The target was UPF0235 protein FJW79_00780, from Actinomycetota.

Target sequence: MAGMALPPEVVAPHPDGVVVTVWVVPGASRDEVVGRHGGALRVRVTAPADGGRANRAAAALVARALGGEGGTVISGRASRRKRVVVAGVSAAAAAMRLQSVIGDG

Starting nanobody, numbered sequentially along the chain: QVQLQESGGGLVQAGGSLRLSCVASGRISDNNVMVWFRQAPGKERKFVAAIWREQTVYAESVKGRFTISRDNAKNTVHLQMNSLKPEDTAVYYCHSLSGRRVDEYWGKGTQVTVSS

Predicted structure:
């Protein structure tokens, strides 16, 4: 449908809300949602590459983008490609929000 | 920066209607996604409805009963809530999002209480 431009591998339903696949660039000059990178949402975070800090920063940024109360990295903690679950938001709402953020850039 | 103020909440009997308004005191464009969330006591905040440009999305639990709309000239978003149920009882929050840096803004909320 016209309102769901993001592919399922980027944003998918989860029992608790949605799961978002992200490609995380740590140590950036600012936190931002950059766009798509293959089957992932490319995000930049200022937090350093030490896995715990970058993971928390990426999860927080994704949660803010969706209006959720926080995000949880459920896979990929030691890699740039991660999956983040955000509660309280449907996949359709998440796709609309992420598309609007990417479309502004 | 943007400040959001919700109004229109209150106490209503099941089956009744309420119309919520959210007025923005800053620049809001049609590129902003305007969203209603709600939070019941002891529960996590849940998505209700969103509007972006001409597109709307609703949570399944409110489809057919709630309508989100936007008046850009007045920097206002509305949520028309019909056929209210006790499970719709919550604080309703207006939320705005813009930009790649994810500049988000939240209202303080308005209480909706639906009695059986």
């Amino acid at each position: 449908m016209a309102g769901m431009a993001l592919p399922p591998e980027v944003v998918a339903p989860h029992p608790d809300g949605v799961v978002v696949t992200v490609w995380v660039v740590p140590g950036a000059s600012r936190d931002e949602v950059v766009g798509r990178h293959g089957g992932a949402l490319r995000v930049r975070v200022t937090a350093p590459a030490d896995g715990g800090r970058a993971n928390r920063a990426a999860a927080a940024l994704v949660a803010r983008a969706l209006g959720g109360e926080g995000g949880t990295v459920i896979s990929g903690r030691a890699s740039r490609r991660k999956r983040v679950v955000v509660a309280g938001v449907s996949a359709a709402a998440a796709a609309m929000r992420l598309q609007s953020v990417i479309g502004d850039g | 920066q943007v400040q959001l103020q919700e109004s229109g909440g209150g106490l209503v009997q099941a089956g009744g209607s309420l119309r919520l308004s959210c007025v923005a005191s800053g620049r809001i464009s049609d590129n902003n996604v305007m969203v209603w969330f709600r939070q019941a006591p002891g529960k996590e905040r849940k998505f209700v409805a969103a509007i972006w440009r001409e597109q709307t999305v609703y949570a399944e639990s409110v489809k057919g009963r709630f309508t989100i709309s936007r008046d850009n000239a007045k920097n206002t978003v509305h949520l028309q809530m019909n056929s209210l149920k006790p499970e719709d009882t919550a604080v309703y929050y207006c939320h705005s999002l813009s930009g790649r840096r994810v500049d988000e803004y939240w209202g303080k909320g308005t209480q909706v209480t639906v009695s059986s």

All structures and binding outcomes described here were computed, and none was measured.

The first candidate carried Q55R in CDR2, where the glutamine had grazed target G3 and M96. Predicted affinity fell, and the starting design remained the parent sequence. Arginine brushed only M96 and found no acidic partner, so its charge may have gone uncompensated.

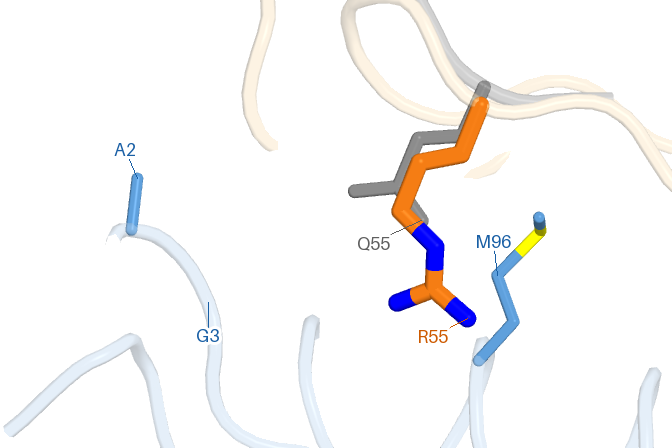
Q55R near target A2, G3 and M96, with the old side chain gray, the new one orange and target residues blue. Only one of the repeated predictions is pictured each time, with dashes for its possible hydrogen bonds; the text follows the consensus of the predictions, so the two can differ.

V33I altered a CDR1 valine that rested against target R97. The replacement was predicted to boost binding and entered the parent sequence. Isoleucine reached target M96 and S100 as well as R97. Its extra carbon probably filled space along this helix, outweighing the loss of a salt bridge from framework R45 to target E69.

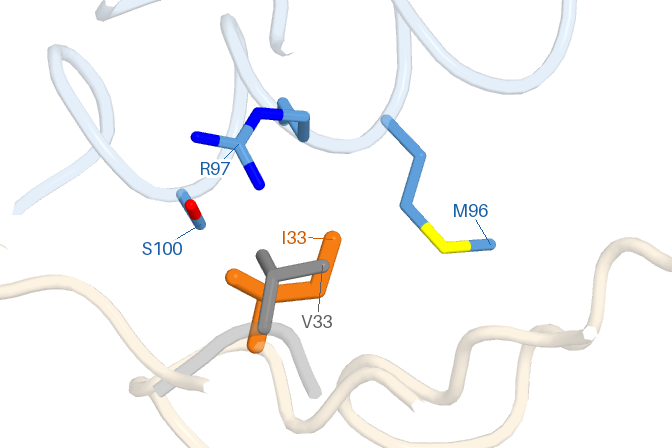
V33I beside target M96, R97 and S100.

I33L+L97S+G99P changed that isoleucine and two CDR3 residues: L97, which lay against target R97, and G99, which skimmed target V101. The combination was predicted to be severely damaging and was dropped. No reliable binding mode emerged. Lost nonpolar surface or a proline-constrained loop could have been responsible, but the effects were inseparable.

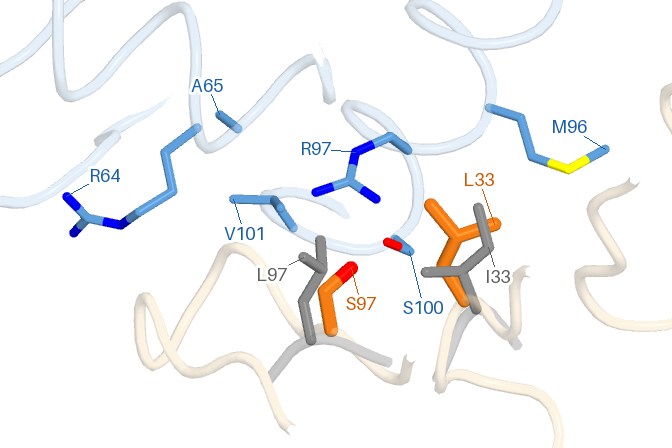
I33L and L97S laid onto the parent's pose, near target A65, M96, R97, S100 and V101.

In W52Y+V102L, the CDR2 tryptophan had covered target M96, Q99 and S100, while the CDR3 valine had nestled among target L61, R64, A65 and V101. Predicted affinity rose, and both replacements were carried forward. Each kept its neighbors, and tyrosine added a hydrogen bond to the backbone of target Q99. Binder residues 31, 33 and 97 also gained backbone hydrogen bonds to target S100. The polar ring, a snugger fit by leucine, or both may have contributed.

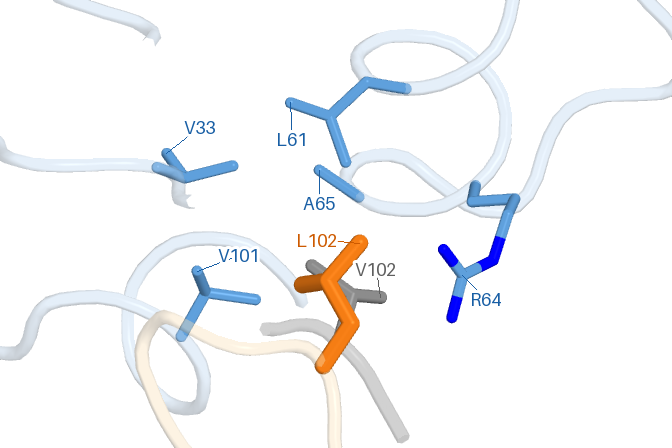
V102L among target V33, L61, R64, A65 and V101.

G99W+R100Y replaced adjacent CDR3 residues. The glycine had shared a backbone hydrogen bond with target S100. The arginine had lain along the target strand from E32 to V34, hydrogen bonding to the backbones of target V33, V34 and V101. The pair was expected to hurt greatly and was discarded. The complex could not be modelled with confidence, perhaps because the loop could not accommodate two aromatic rings there.

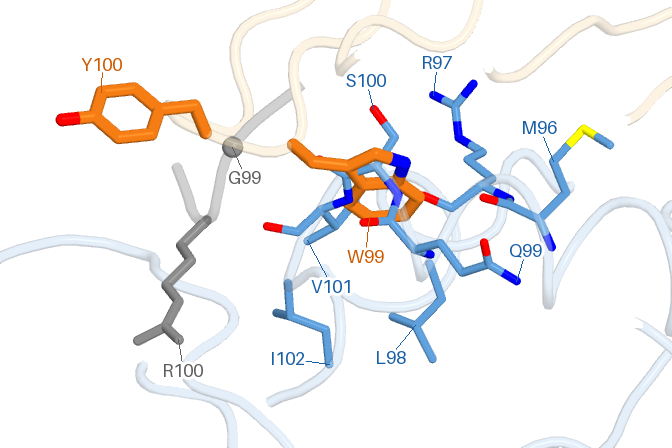
G99W and R100Y laid onto the parent's pose, near target residues M96 to I102.

S98V replaced a CDR3 serine that made only glancing contact with target S100. It was predicted to be tolerated, without a clear gain, so the parent sequence stood. Valine had no lasting partner. Nearby, nonpolar contacts formed as hydrogen bonds disappeared, possibly an even trade.

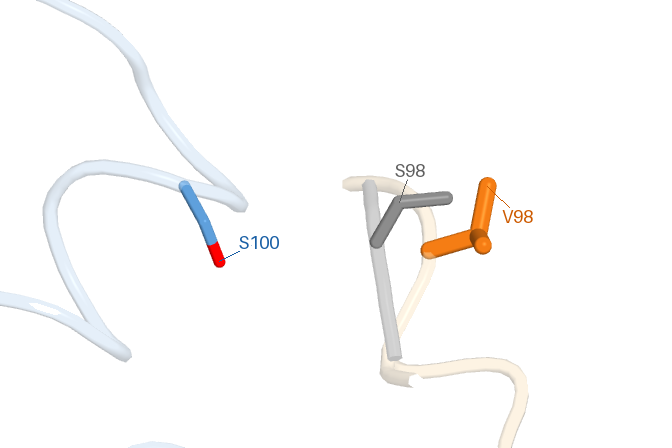
S98V near target S100.

D103E lengthened a CDR3 aspartate that had no consistent contact with the target. Predicted affinity stayed about level, and the parent sequence was retained. Glutamate likewise made no steady contact, so preserving the charge probably changed little.

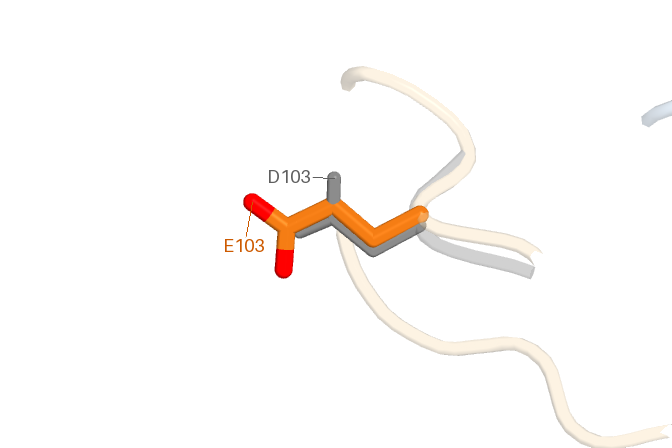
D103E, with no target residue close enough to be drawn.

G99L+R101N removed the glycine bonded to target S100 and a CDR3 arginine that lay against target R30 despite their like charges. Predicted affinity fell steeply, and the candidate was set aside. No trustworthy pose was found. Any relief of repulsion may have been outweighed by losing glycine's compactness and backbone freedom, although neither replacement was tested alone.

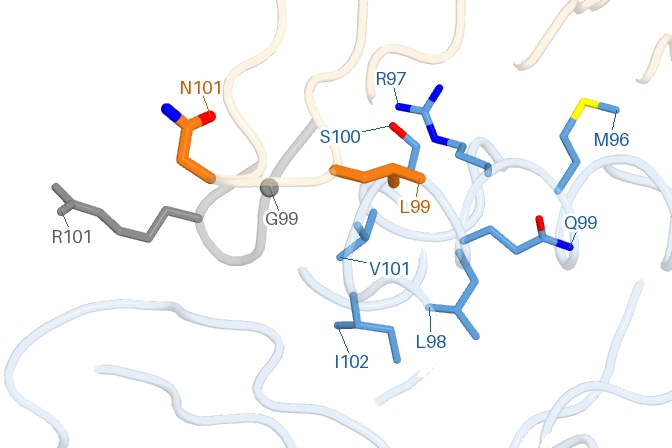
G99L and R101N laid onto the parent's pose, near target residues M96 to I102.

N31D changed a CDR1 asparagine that hydrogen bonded with target S100 through both backbone and side chain. It was predicted to diminish binding and was not kept. Aspartate retained only the bond made by its backbone, plausibly because a carboxylate cannot donate a hydrogen bond as an amide can. Binder E104 also lost its salt bridge to target R97.

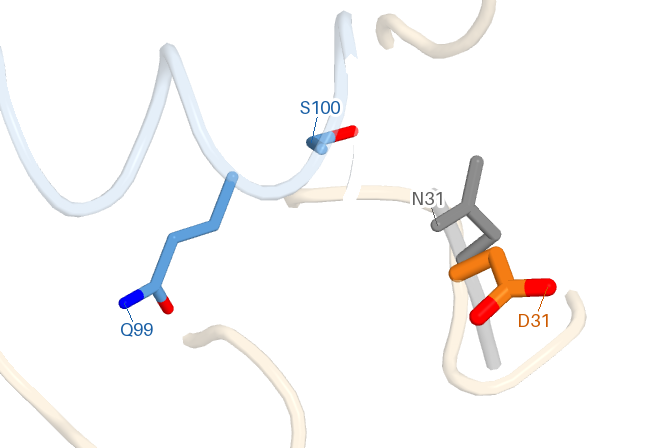
N31D beside target Q99 and S100.

N31L+Y52W+R100Y altered the asparagine bonded to target S100, the tyrosine bonded to target Q99, and the arginine along the target strand. Together they were expected to hurt badly, leaving the parent sequence in place. Leucine merely brushed target S100 and D104, tryptophan lacked the bond to Q99, and Y100 lost the bonds to target V34 and V101. The cumulative loss of hydrogen bonds was a likely cause.

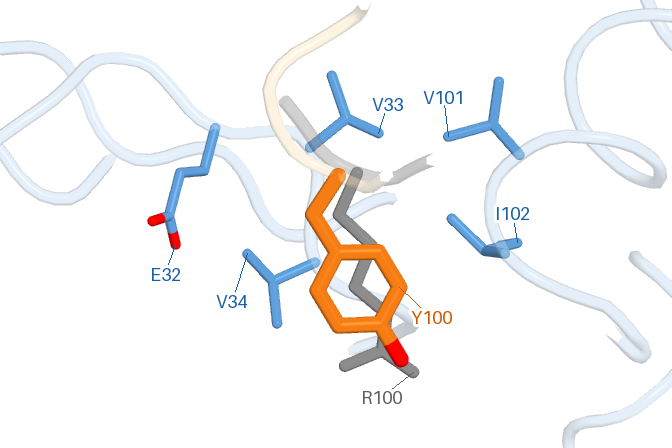
R100Y beside target E32, V33, V34, V101 and I102.

I33R+S98R+E104P replaced the isoleucine against target M96, R97 and S100, the serine at the edge of S100, and a CDR3 glutamate that formed salt bridges with target R64 and R97. The set was predicted to be highly damaging and was rejected. Its placement on the target was uncertain. Adding positive charges while removing a negative one probably suited this arginine-bearing surface poorly.

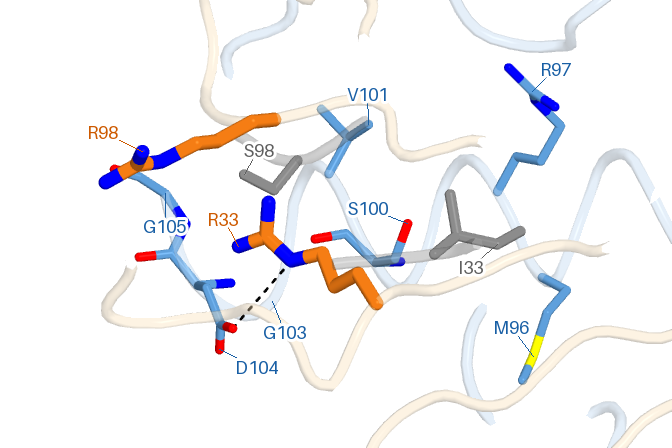
I33R and S98R near target M96, R97, S100, V101 and D104.

T56N+S98V+D103E combined a replacement of the CDR2 threonine that grazed target M96 with the earlier two at peripheral CDR3 positions. This candidate was predicted to be advantageous and became the parent sequence. N56 still only grazed M96, and V98 and E103 had no steady partners. Binder L97 gained contact with target V101, L102 with target V33, and R101 a backbone hydrogen bond to target R64, while hydrogen bonds to target Q99 and S100 were lost. S98V and D103E had each been neutral alone, suggesting a role for T56N or the combination, but the contacts did not clearly explain the gain.

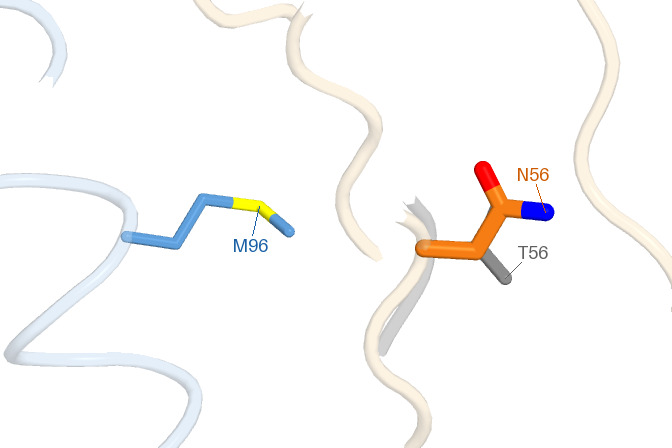
T56N near target M96.

Q55W returned to the glutamine at the fringe of target M96. It was expected to hurt and was not adopted. Tryptophan reached target A5, L6 and P7, but binder R101 and E104 lost contacts with target R64. Engaging the target's N-terminal segment may have shifted the binder unfavorably.

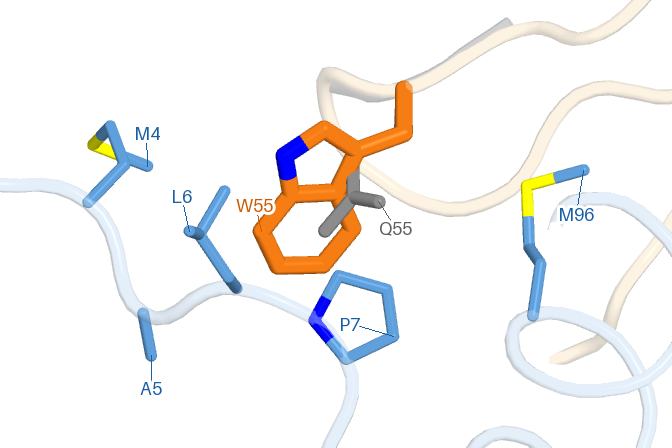
Q55W near target M4, A5, L6, P7 and M96.

R100L replaced only the arginine that lay against target E32 and V33 and hydrogen bonded to the backbones of V33 and V34. Predicted affinity fell, so arginine stayed. Leucine kept the backbone pairing with target V33 but leaned toward target V101 and I102 and lost the bond to V34. The strand edge apparently favored a long hydrogen-bond donor, consistent with the tyrosine-containing candidates.

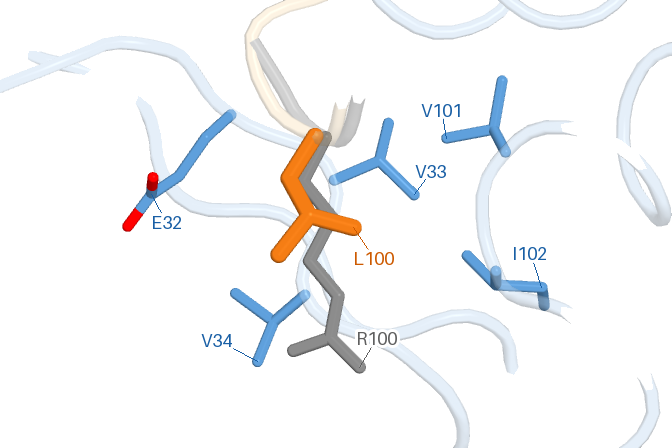
R100L among target E32, V33, V34, V101 and I102.

I33V+Y52R+G99H changed the two residues covering target M96 and S100, along with the glycine skimming target V101. The combination was predicted to diminish binding sharply and was abandoned. V33 of the binder kept the isoleucine's neighbors, H99 still skimmed V101, and R52 gained a hydrogen bond to target Q99 and a salt bridge to target D104. Binder R101 lost its bond to target R64. These contacts did not account for so large a drop, though every candidate lacking G99 had fared badly.

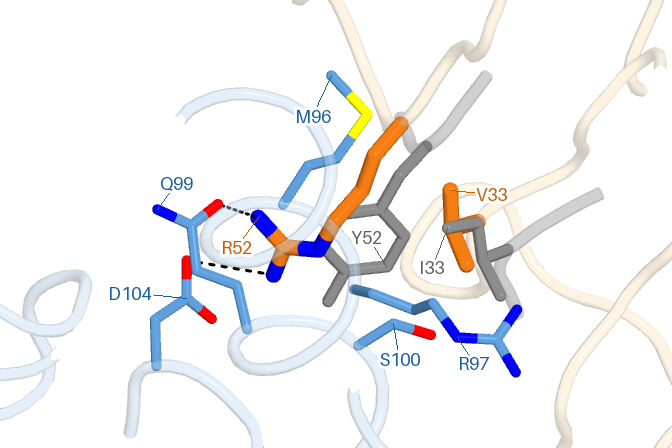
Y52R and I33V near target M96, R97, Q99, S100 and D104.

N31H+V57T+R100Y replaced the asparagine now only brushing target S100, a CDR2 valine against target A92, A93 and M96, and the arginine along the target strand. Predicted affinity fell substantially, and the parent sequence was unchanged. Histidine remained marginal, threonine lost contact with A92, and tyrosine again lacked the hydrogen bond to target V34. That loss and a hydroxyl on a nonpolar patch may both have mattered.

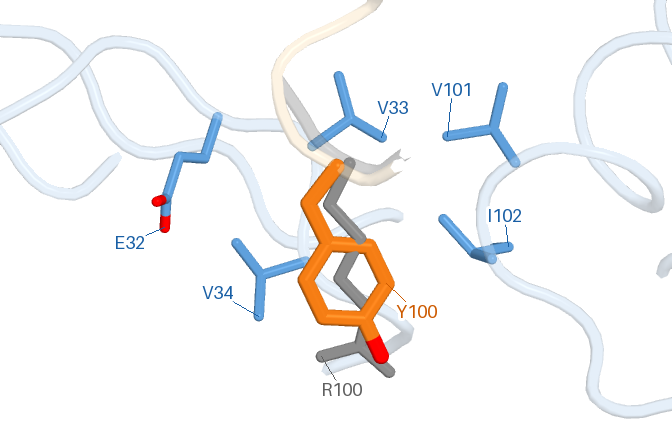
R100Y near target E32, V33, V34, V101 and I102.

The best design overall therefore carried V33I+W52Y+T56N+S98V+V102L+D103E. Its interface was modelled confidently, and its predicted binding was far better than that of the starting nanobody.

Final sequence: QVQLQESGGGLVQAGGSLRLSCVASGRISDNNIMVWFRQAPGKERKFVAAIYREQNVYAESVKGRFTISRDNAKNTVHLQMNSLKPEDTAVYYCHSLVGRRLEEYWGKGTQVTVSS

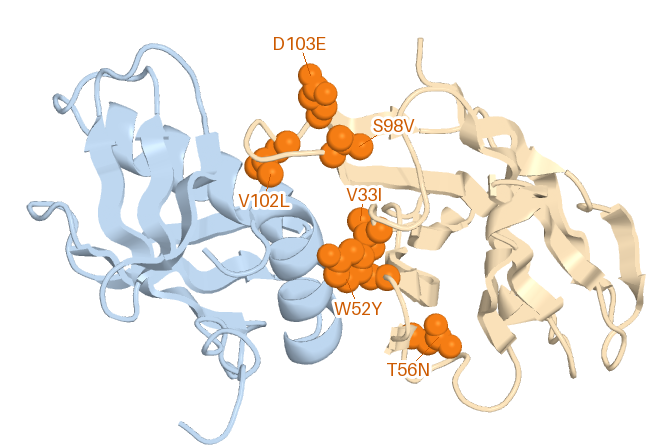
The final complex, with the target pale blue, the binder pale orange and side chains differing from the start as orange spheres.

The predictions favored nonpolar coverage of the target helix from A92 to V101, supplied by binder I33, F47, V57, L97 and the ring of Y52, with H95 hydrogen bonding to target R97. Among these, only isoleucine at 33 was shown to be advantageous on its own. Binder L102 suited the patch formed by target V33, L61, R64, A65 and V101. Polar needs were best met by arginine at binder position 100 along the target strand, an amide rather than an acid at 31, and an acid at 104 near target R64. The predictions argued against arginine or tryptophan at binder position 55 and, on evidence from combined replacements only, against replacing G99 or adding positive charge near target R97.